The target is a bacterial thioredoxin-dependent peroxiredoxin.

Target sequence: MTSKLTSGGTLPALTLPLAQGGEITLGKATQPGVWQIVIVYRGLHCPVCNSYLKRLEELREGFAKAGAELVGVSADPLEKAQSMVTNHGLHFPVAYGLSIEQMRELGLYISDPRSAEETDRPFAEPATFAVNADGRLHLIEISNTPFNRADLAELLDTVEWVKENNYPIRGTHL

Starting binder sequence: NERLERIYERMGERHPRLREMFLEIKEDYEEYLEARENGDPDFDEEELVSYEFMFEEFEEYLDALQ

The predicted pose of the binder on its target:
Amino acid sequence: MTSKLTSGGTLPALTLPLAQGGEITLGKATQPGVWQIVIVYRGLHCPVCNSYLKRLEELREGFAKAGAELVGVSADPLEKAQSMVTNHGLHFPVAYGLSIEQMRELGLYISDPRSAEETDRPFAEPATFAVNADGRLHLIEISNTPFNRADLAELLDTVEWVKENNYPIRGTHL
Amino acid sequence: NERLERIYERMGERHPRLREMFLEIKEDYEEYLEARENGDPDFDEEELVSYEFMFEEFEEYLDALQ
């Protein structure tokens, strides 16, 4: 049972462990006035996701300069999430262990592995949530394919432009 | 690699973002194969499996676009 997130609403407050230790709560930035960009990825088993998170790291300081914190999140177990961090030198928090129920709460599409050789559990297809400084969902992108996900340079430009111009949250008709 | 060249050719000019994504993955894969040839201690056979599944997904996605 999948629920549709409300544009301008709040992201379900899921608290998840980090590959780097400690916890993070999705939808809640750690500093006042800062946005949280939540990047849902398929898992370590996905080379496109590996390249995407590597690119996200290359843009991390740009996002920070724009006033946006990053968090990557997947259904992966601790060990695979740690490998994602160490393989690409990631400095942004990487949350792990999304359950099927939590993936449903976020409105994510969920895939089964093609076989045990691909990976060991169901996983979320990609998604991006931009949570603004007021804790409201400003951007929601949810994909059912590894091949269609937010362009990271465009996402950074969008965050900068939205904040500079006070562009309103759209898609709010219930 | 003849298979990878075929996948690339199927994309043509109509799918520039998909093609760019594929080229990046292909380059990473080729570098990984080179690392195996050179006996790199960081080589992990399981990563080859991941690339095979990804190439299969590229092929299936292209089939669906036709």

All structures and effects on binding are a prediction model's plausible estimates, not measurements.

The first mutant carries the binder replacements Phe53→Leu and Glu57→Met in helix 3. Phe53 lies against target Arg114, Glu117 and Glu118, while Glu57 forms salt bridges with target Arg42 and Arg114. The pair is predicted to diminish binding. Leu53 keeps only the glutamate contacts, and Met57 rests on target Pro146 and Phe147, probably a poor exchange for the salt bridges.

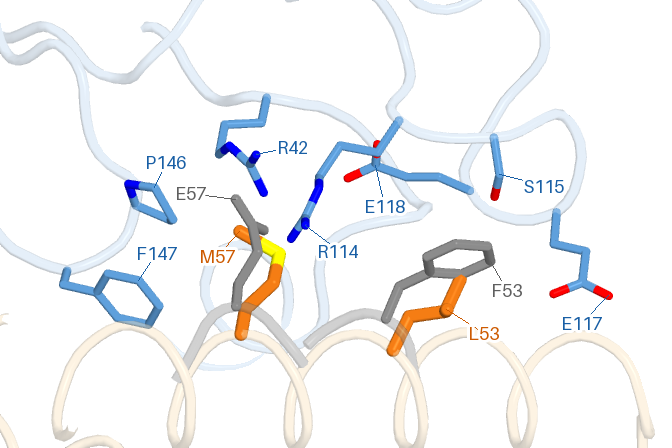
Phe53→Leu and Glu57→Met near target Arg42, Arg114 and Phe147, with old side chains gray, new ones orange and target residues blue. Throughout, dashed lines are the polar contacts of just the one model drawn; the text goes by what most predictions agree on, which may be fewer bonds.

Tyr51→Ile and Glu57→Thr alter a contact with target Pro47 and the same arginine-binding glutamate. Predicted affinity decreases sharply. No reliable binding pose emerges, so a role for the missing ring or charge is conjecture.

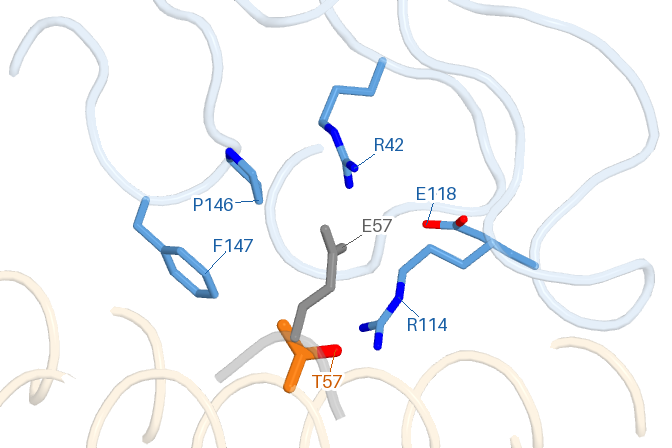
Glu57→Thr near target Arg42, Arg114 and Phe147.

Glu56→Asp and Glu60→Lys replace two helix 3 partners of target Arg114. The result is a predicted loss. Asp56 preserves its salt bridge, but Lys60 puts a positive charge beside the arginine, suggesting repulsion.

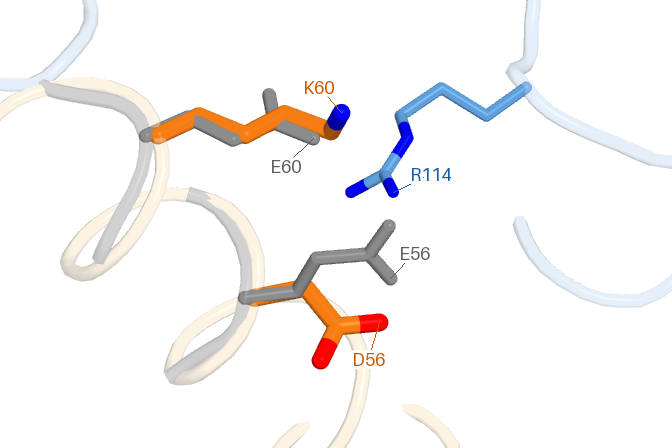
Glu56→Asp and Glu60→Lys beside target Arg114.

The next mutant combines Asp28→Asn, Ser50→Asp, Glu57→Asp and Phe58→Tyr. On the target, Asp28 grazes Ser51, Ser50 hydrogen-bonds to the His45 backbone, Glu57 pairs with both arginines, and Phe58 contacts Val48 and Phe147. The combination is predicted to be harmful. Asn28 gains a hydrogen bond to target Ser51, but the other three positions lose their His45 bond, Arg42 bridge and Val48 contact, which likely outweighs it.

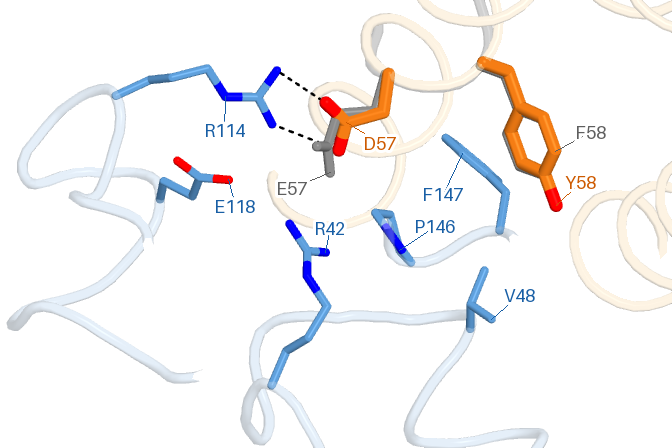
Glu57→Asp and Phe58→Tyr near target Arg42, Val48, Arg114 and Phe147.

Arg6→Ala, Ile25→Val, Tyr51→Phe and Phe53→Leu span three helices. Arg6 has no stable target contact, Ile25 and Tyr51 both meet target Pro47, and Phe53 lies along the target's Arg114 loop. Together they are predicted to boost binding, and this mutant becomes the parent sequence. Val25 and Phe51 retain their packing, Leu53 keeps target Glu117 and Glu118, and new links join binder Arg17 to the target Arg149 backbone and binder Asp28 to target Lys54. The smaller side chains may let helix 2 settle better, though none can be credited alone.

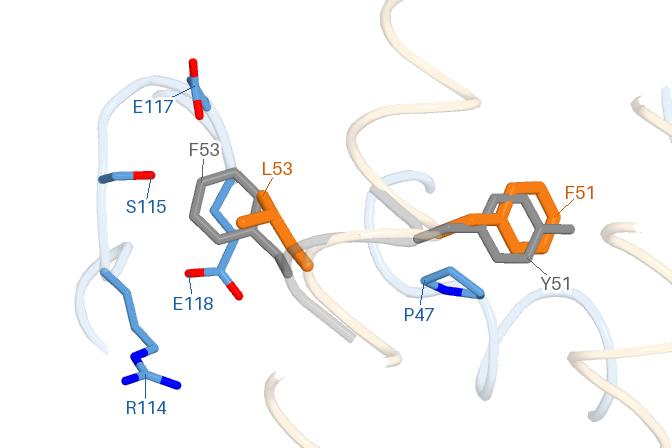
Tyr51→Phe and Phe53→Leu near target Pro47, Arg114, Glu117 and Glu118.

In helix 2, Arg17→Gln and Val25→Met change the residues that contact target Arg149 and Asp151, and Pro47 and Val48, respectively. Predicted affinity decreases. Gln17 hardly reaches its partners, Met25 keeps only target Pro47, and binder Met54 and Glu57 leave target Phe147. Both the lost hydrogen bond and disturbed packing may contribute.

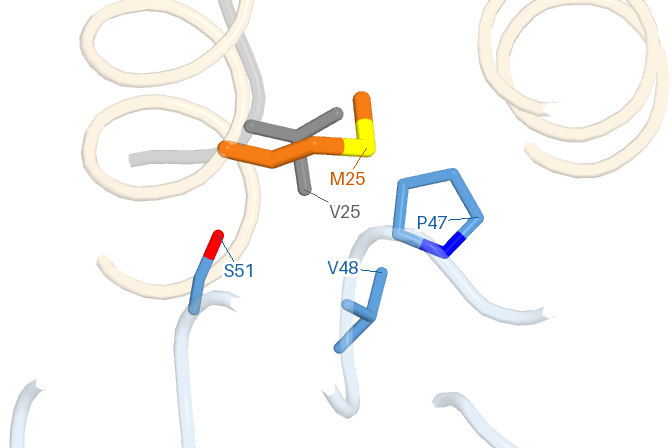
Val25→Met beside target Pro47, Val48 and Ser51.

Val25→Ile, Val49→Ile, Leu53→Val and Phe58→Ile are all hydrophobic exchanges. Val25 sits on target Pro47 and Val48, Val49 and Leu53 face the target's Glu117 loop, and Phe58 spans target Val48 and Phe147. A large predicted loss follows. Ile25 keeps its contacts and Ile49 gains target Glu117, but Val53 loses that glutamate and Ile58 loses target Val48. Binder Glu31 also parts from target Lys54. The shorter side chains at 53 and 58 plausibly leave the interface underfilled.

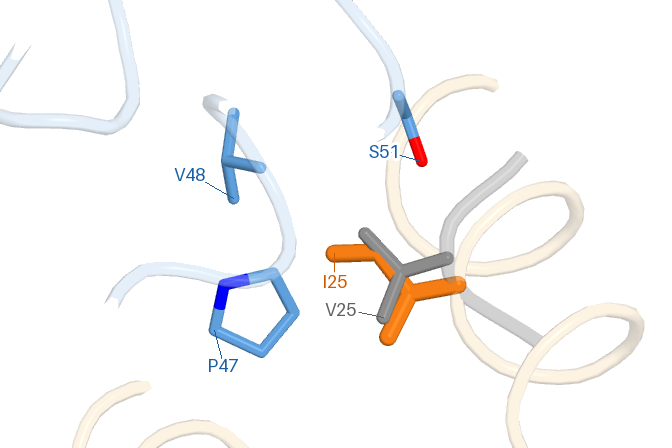
Val25→Ile beside target Pro47, Val48 and Ser51.

Phe51→Ile and Tyr61→Leu replace the helix 3 rings resting on target Pro47 and Phe147, respectively. This is predicted to diminish binding greatly. The binder cannot be placed with confidence, perhaps because branched side chains cover these surfaces less well than flat rings.

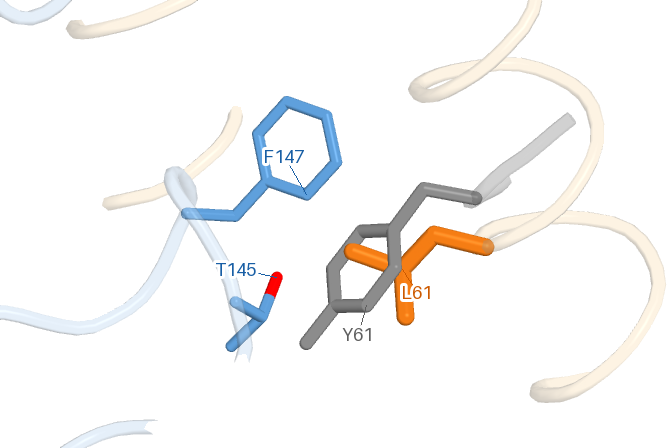
Tyr61→Leu near target Thr145 and Phe147.

Glu24→Trp changes a helix 2 residue that only brushes target Ser51, while Glu60→Asp shortens a partner of target Arg114. Predicted affinity increases, and both replacements enter the parent sequence. Trp24 lies across target Ser51, Tyr52 and Arg55, and Asp60 keeps its salt bridge, although binder Glu57 loses target Arg42. The broad indole ring probably helps by covering more of the target helix.

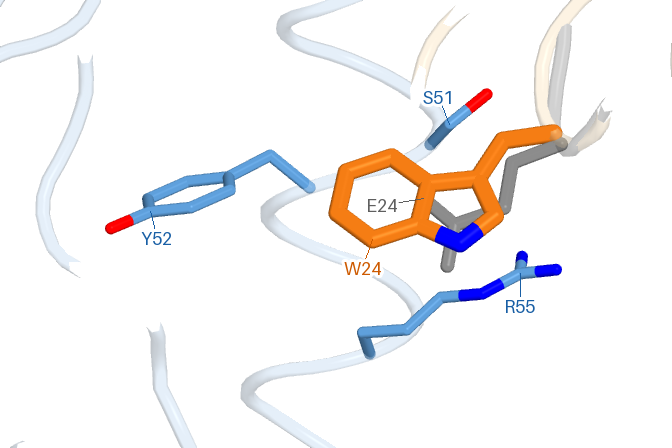
Glu24→Trp beside target Ser51, Tyr52 and Arg55.

Trp24→Asp and Ser50→Asn exchange that indole and a serine touching target Pro47. The mutant is predicted to bind less well. Asn50 adds contact with target His45, but Asp24 merely skims target Ser51, consistent with the tryptophan's packing being valuable.

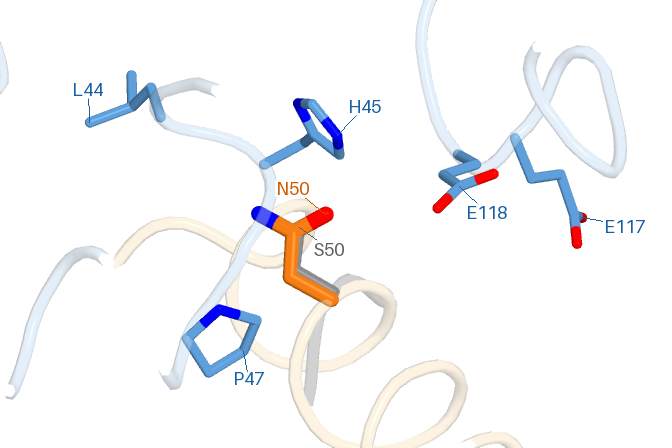
Ser50→Asn near target His45, Pro47 and Glu117.

Glu57→Arg and Tyr61→Lys introduce positive charges where both old residues touch target Phe147 and the glutamate pairs with target Arg114. They are predicted to be harmful. Lys61 still reaches the target phenylalanine, but binder Arg57 and Met54 do not. Arg57 also lies against target Arg114, which probably repels it.

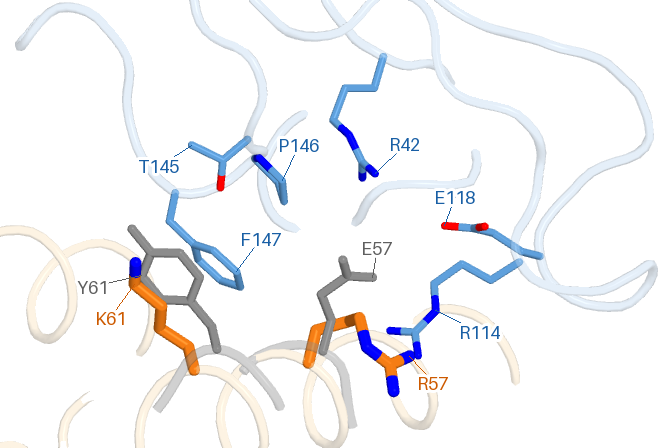
Glu57→Arg and Tyr61→Lys near target Arg42, Arg114 and Phe147.

Another mutant carries Val25→Lys, Leu53→His, Met54→Tyr and Tyr61→Arg. Met54 nestles among target Cys46, Pro47, Val48 and Phe147, a patch that Val25 and Tyr61 also touch, and Leu53 meets target Glu117 and Glu118. The predicted loss is large. No dependable pose is obtained, but charge and extra bulk would plausibly disrupt this nonpolar patch.

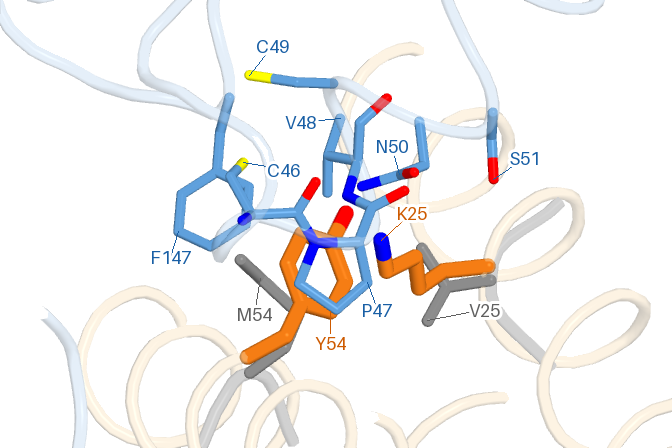
Met54→Tyr and Val25→Lys laid onto the parent's pose, near target Cys46, Pro47, Val48 and Phe147.

Asp28→Glu lengthens a partner of target Ser51 and Lys54, and Met54→Gln puts an amide in that same patch. Predicted affinity decreases. Glu28 keeps the salt bridge but not the hydrogen bond. Gln54 bonds to the target Val48 backbone yet loses target Cys46 and Phe147, suggesting that a polar bond does not make up for methionine's packing.

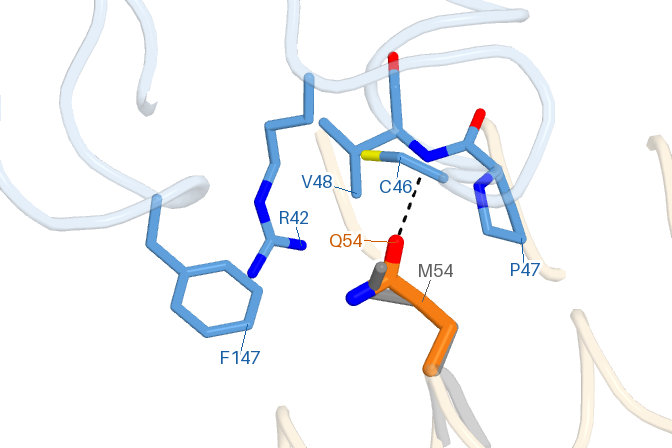
Met54→Gln among target Cys46, Pro47, Val48 and Phe147.

Val49→Ile, Ser50→Ala, Leu53→Met and Phe58→Trp run along helix 3. Val49 and Leu53 face target Glu117, Ser50 touches target Pro47, and Phe58 covers target Val48 and Phe147. The set is predicted to diminish binding. The new residues keep the same partners, but binder Met21 loses target Val48 and binder Glu57 switches its salt bridge from target Arg114 to Arg42. Added bulk may shift the fit, though the contacts give no clear explanation.

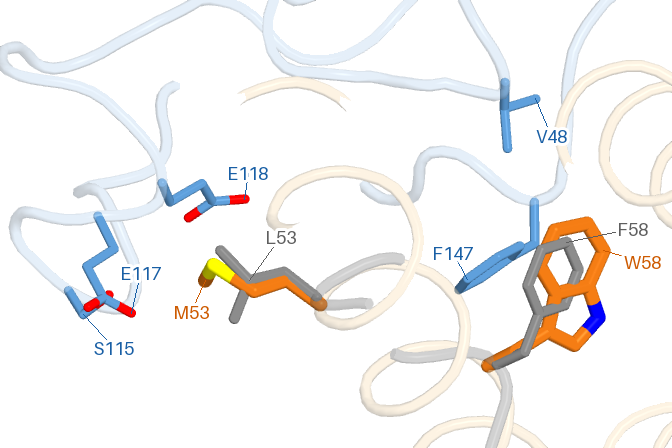
Leu53→Met and Phe58→Trp near target Val48, Glu117, Glu118 and Phe147.

Glu31→Gln, Val49→Glu, Leu53→Ile and Asp60→Glu affect the salt bridges from Glu31 to target Lys54 and from Asp60 to target Arg114, plus two residues near target Glu117. The outcome is a predicted loss. Ile53 and Glu60 keep their partners and Glu49 remains peripheral. Gln31 cannot form its bridge and binder Glu57 loses its own to target Arg114, so weaker charge pairing is a likely cause.

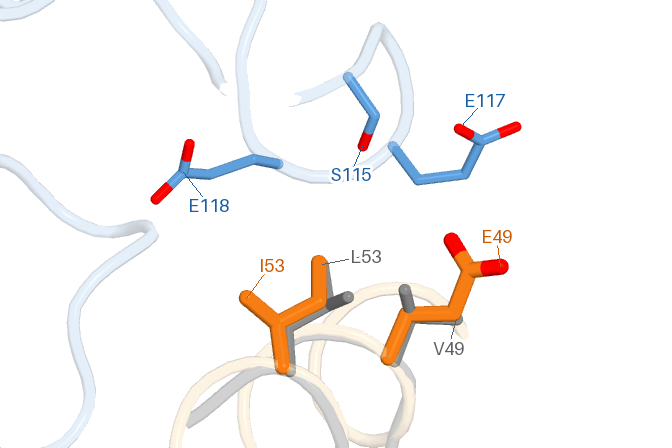
Leu53→Ile and Val49→Glu near target Ser115, Glu117 and Glu118.

Glu27→Ala, at a helix 2 position with no lasting target contact, accompanies Ser50→Asn, beside target Pro47. The pair is predicted to be harmless but no real help, and the parent sequence is kept. Asn50 again touches target His45 and Pro47. Its apparent tolerance here points to Trp24→Asp as the cause of the earlier predicted loss.

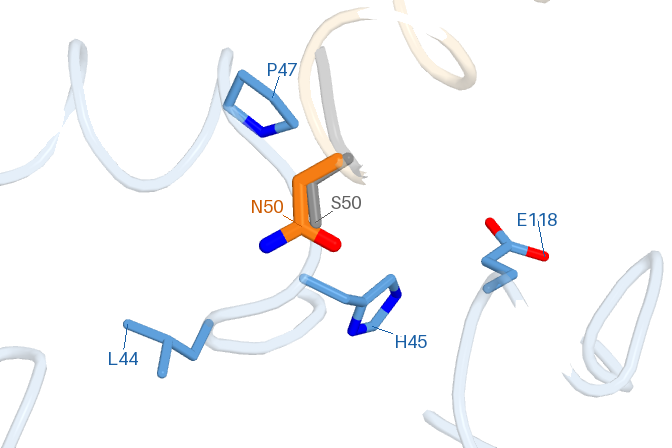
Ser50→Asn near target Leu44, His45 and Pro47.

The best design overall carries Arg6→Ala, Glu24→Trp, Ile25→Val, Tyr51→Phe, Phe53→Leu and Glu60→Asp, for a large predicted gain over the start.

Final binder sequence: NERLEAIYERMGERHPRLREMFLWVKEDYEEYLEARENGDPDFDEEELVSFELMFEEFEDYLDALQ

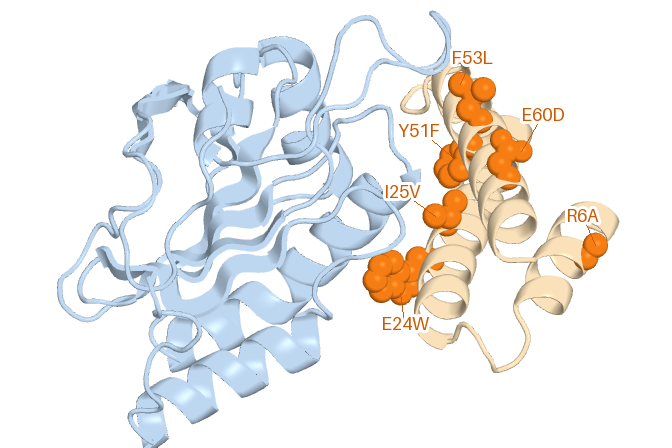
The final complex, with the target pale blue, the binder pale orange and side chains that differ from the start as orange spheres.

The predictions favor a binder that covers target Cys46, Pro47, Val48 and Phe147 with a closely fitted nonpolar face. On the binder this means methionine at 54, aromatic rings at 51, 58 and 61, and a compact hydrophobic residue at 25, supported by Leu18 and Met21. Tryptophan at 24 extends the packing to target Tyr52 and Arg55, and leucine at 53 meets target Glu117 and Glu118.

Around that face, they favor acidic binder residues at 57 and 60 for target Arg114 and at 28 and 31 for target Lys54, with arginine at 17 for target Arg149 and Asp151. They argue against positive charge at 57 or 60, polar residues at 25 or 54, removing the aromatic rings, and exchanging Phe58 for something smaller or larger. Because every mutant combines replacements, these preferences for single positions remain inferences.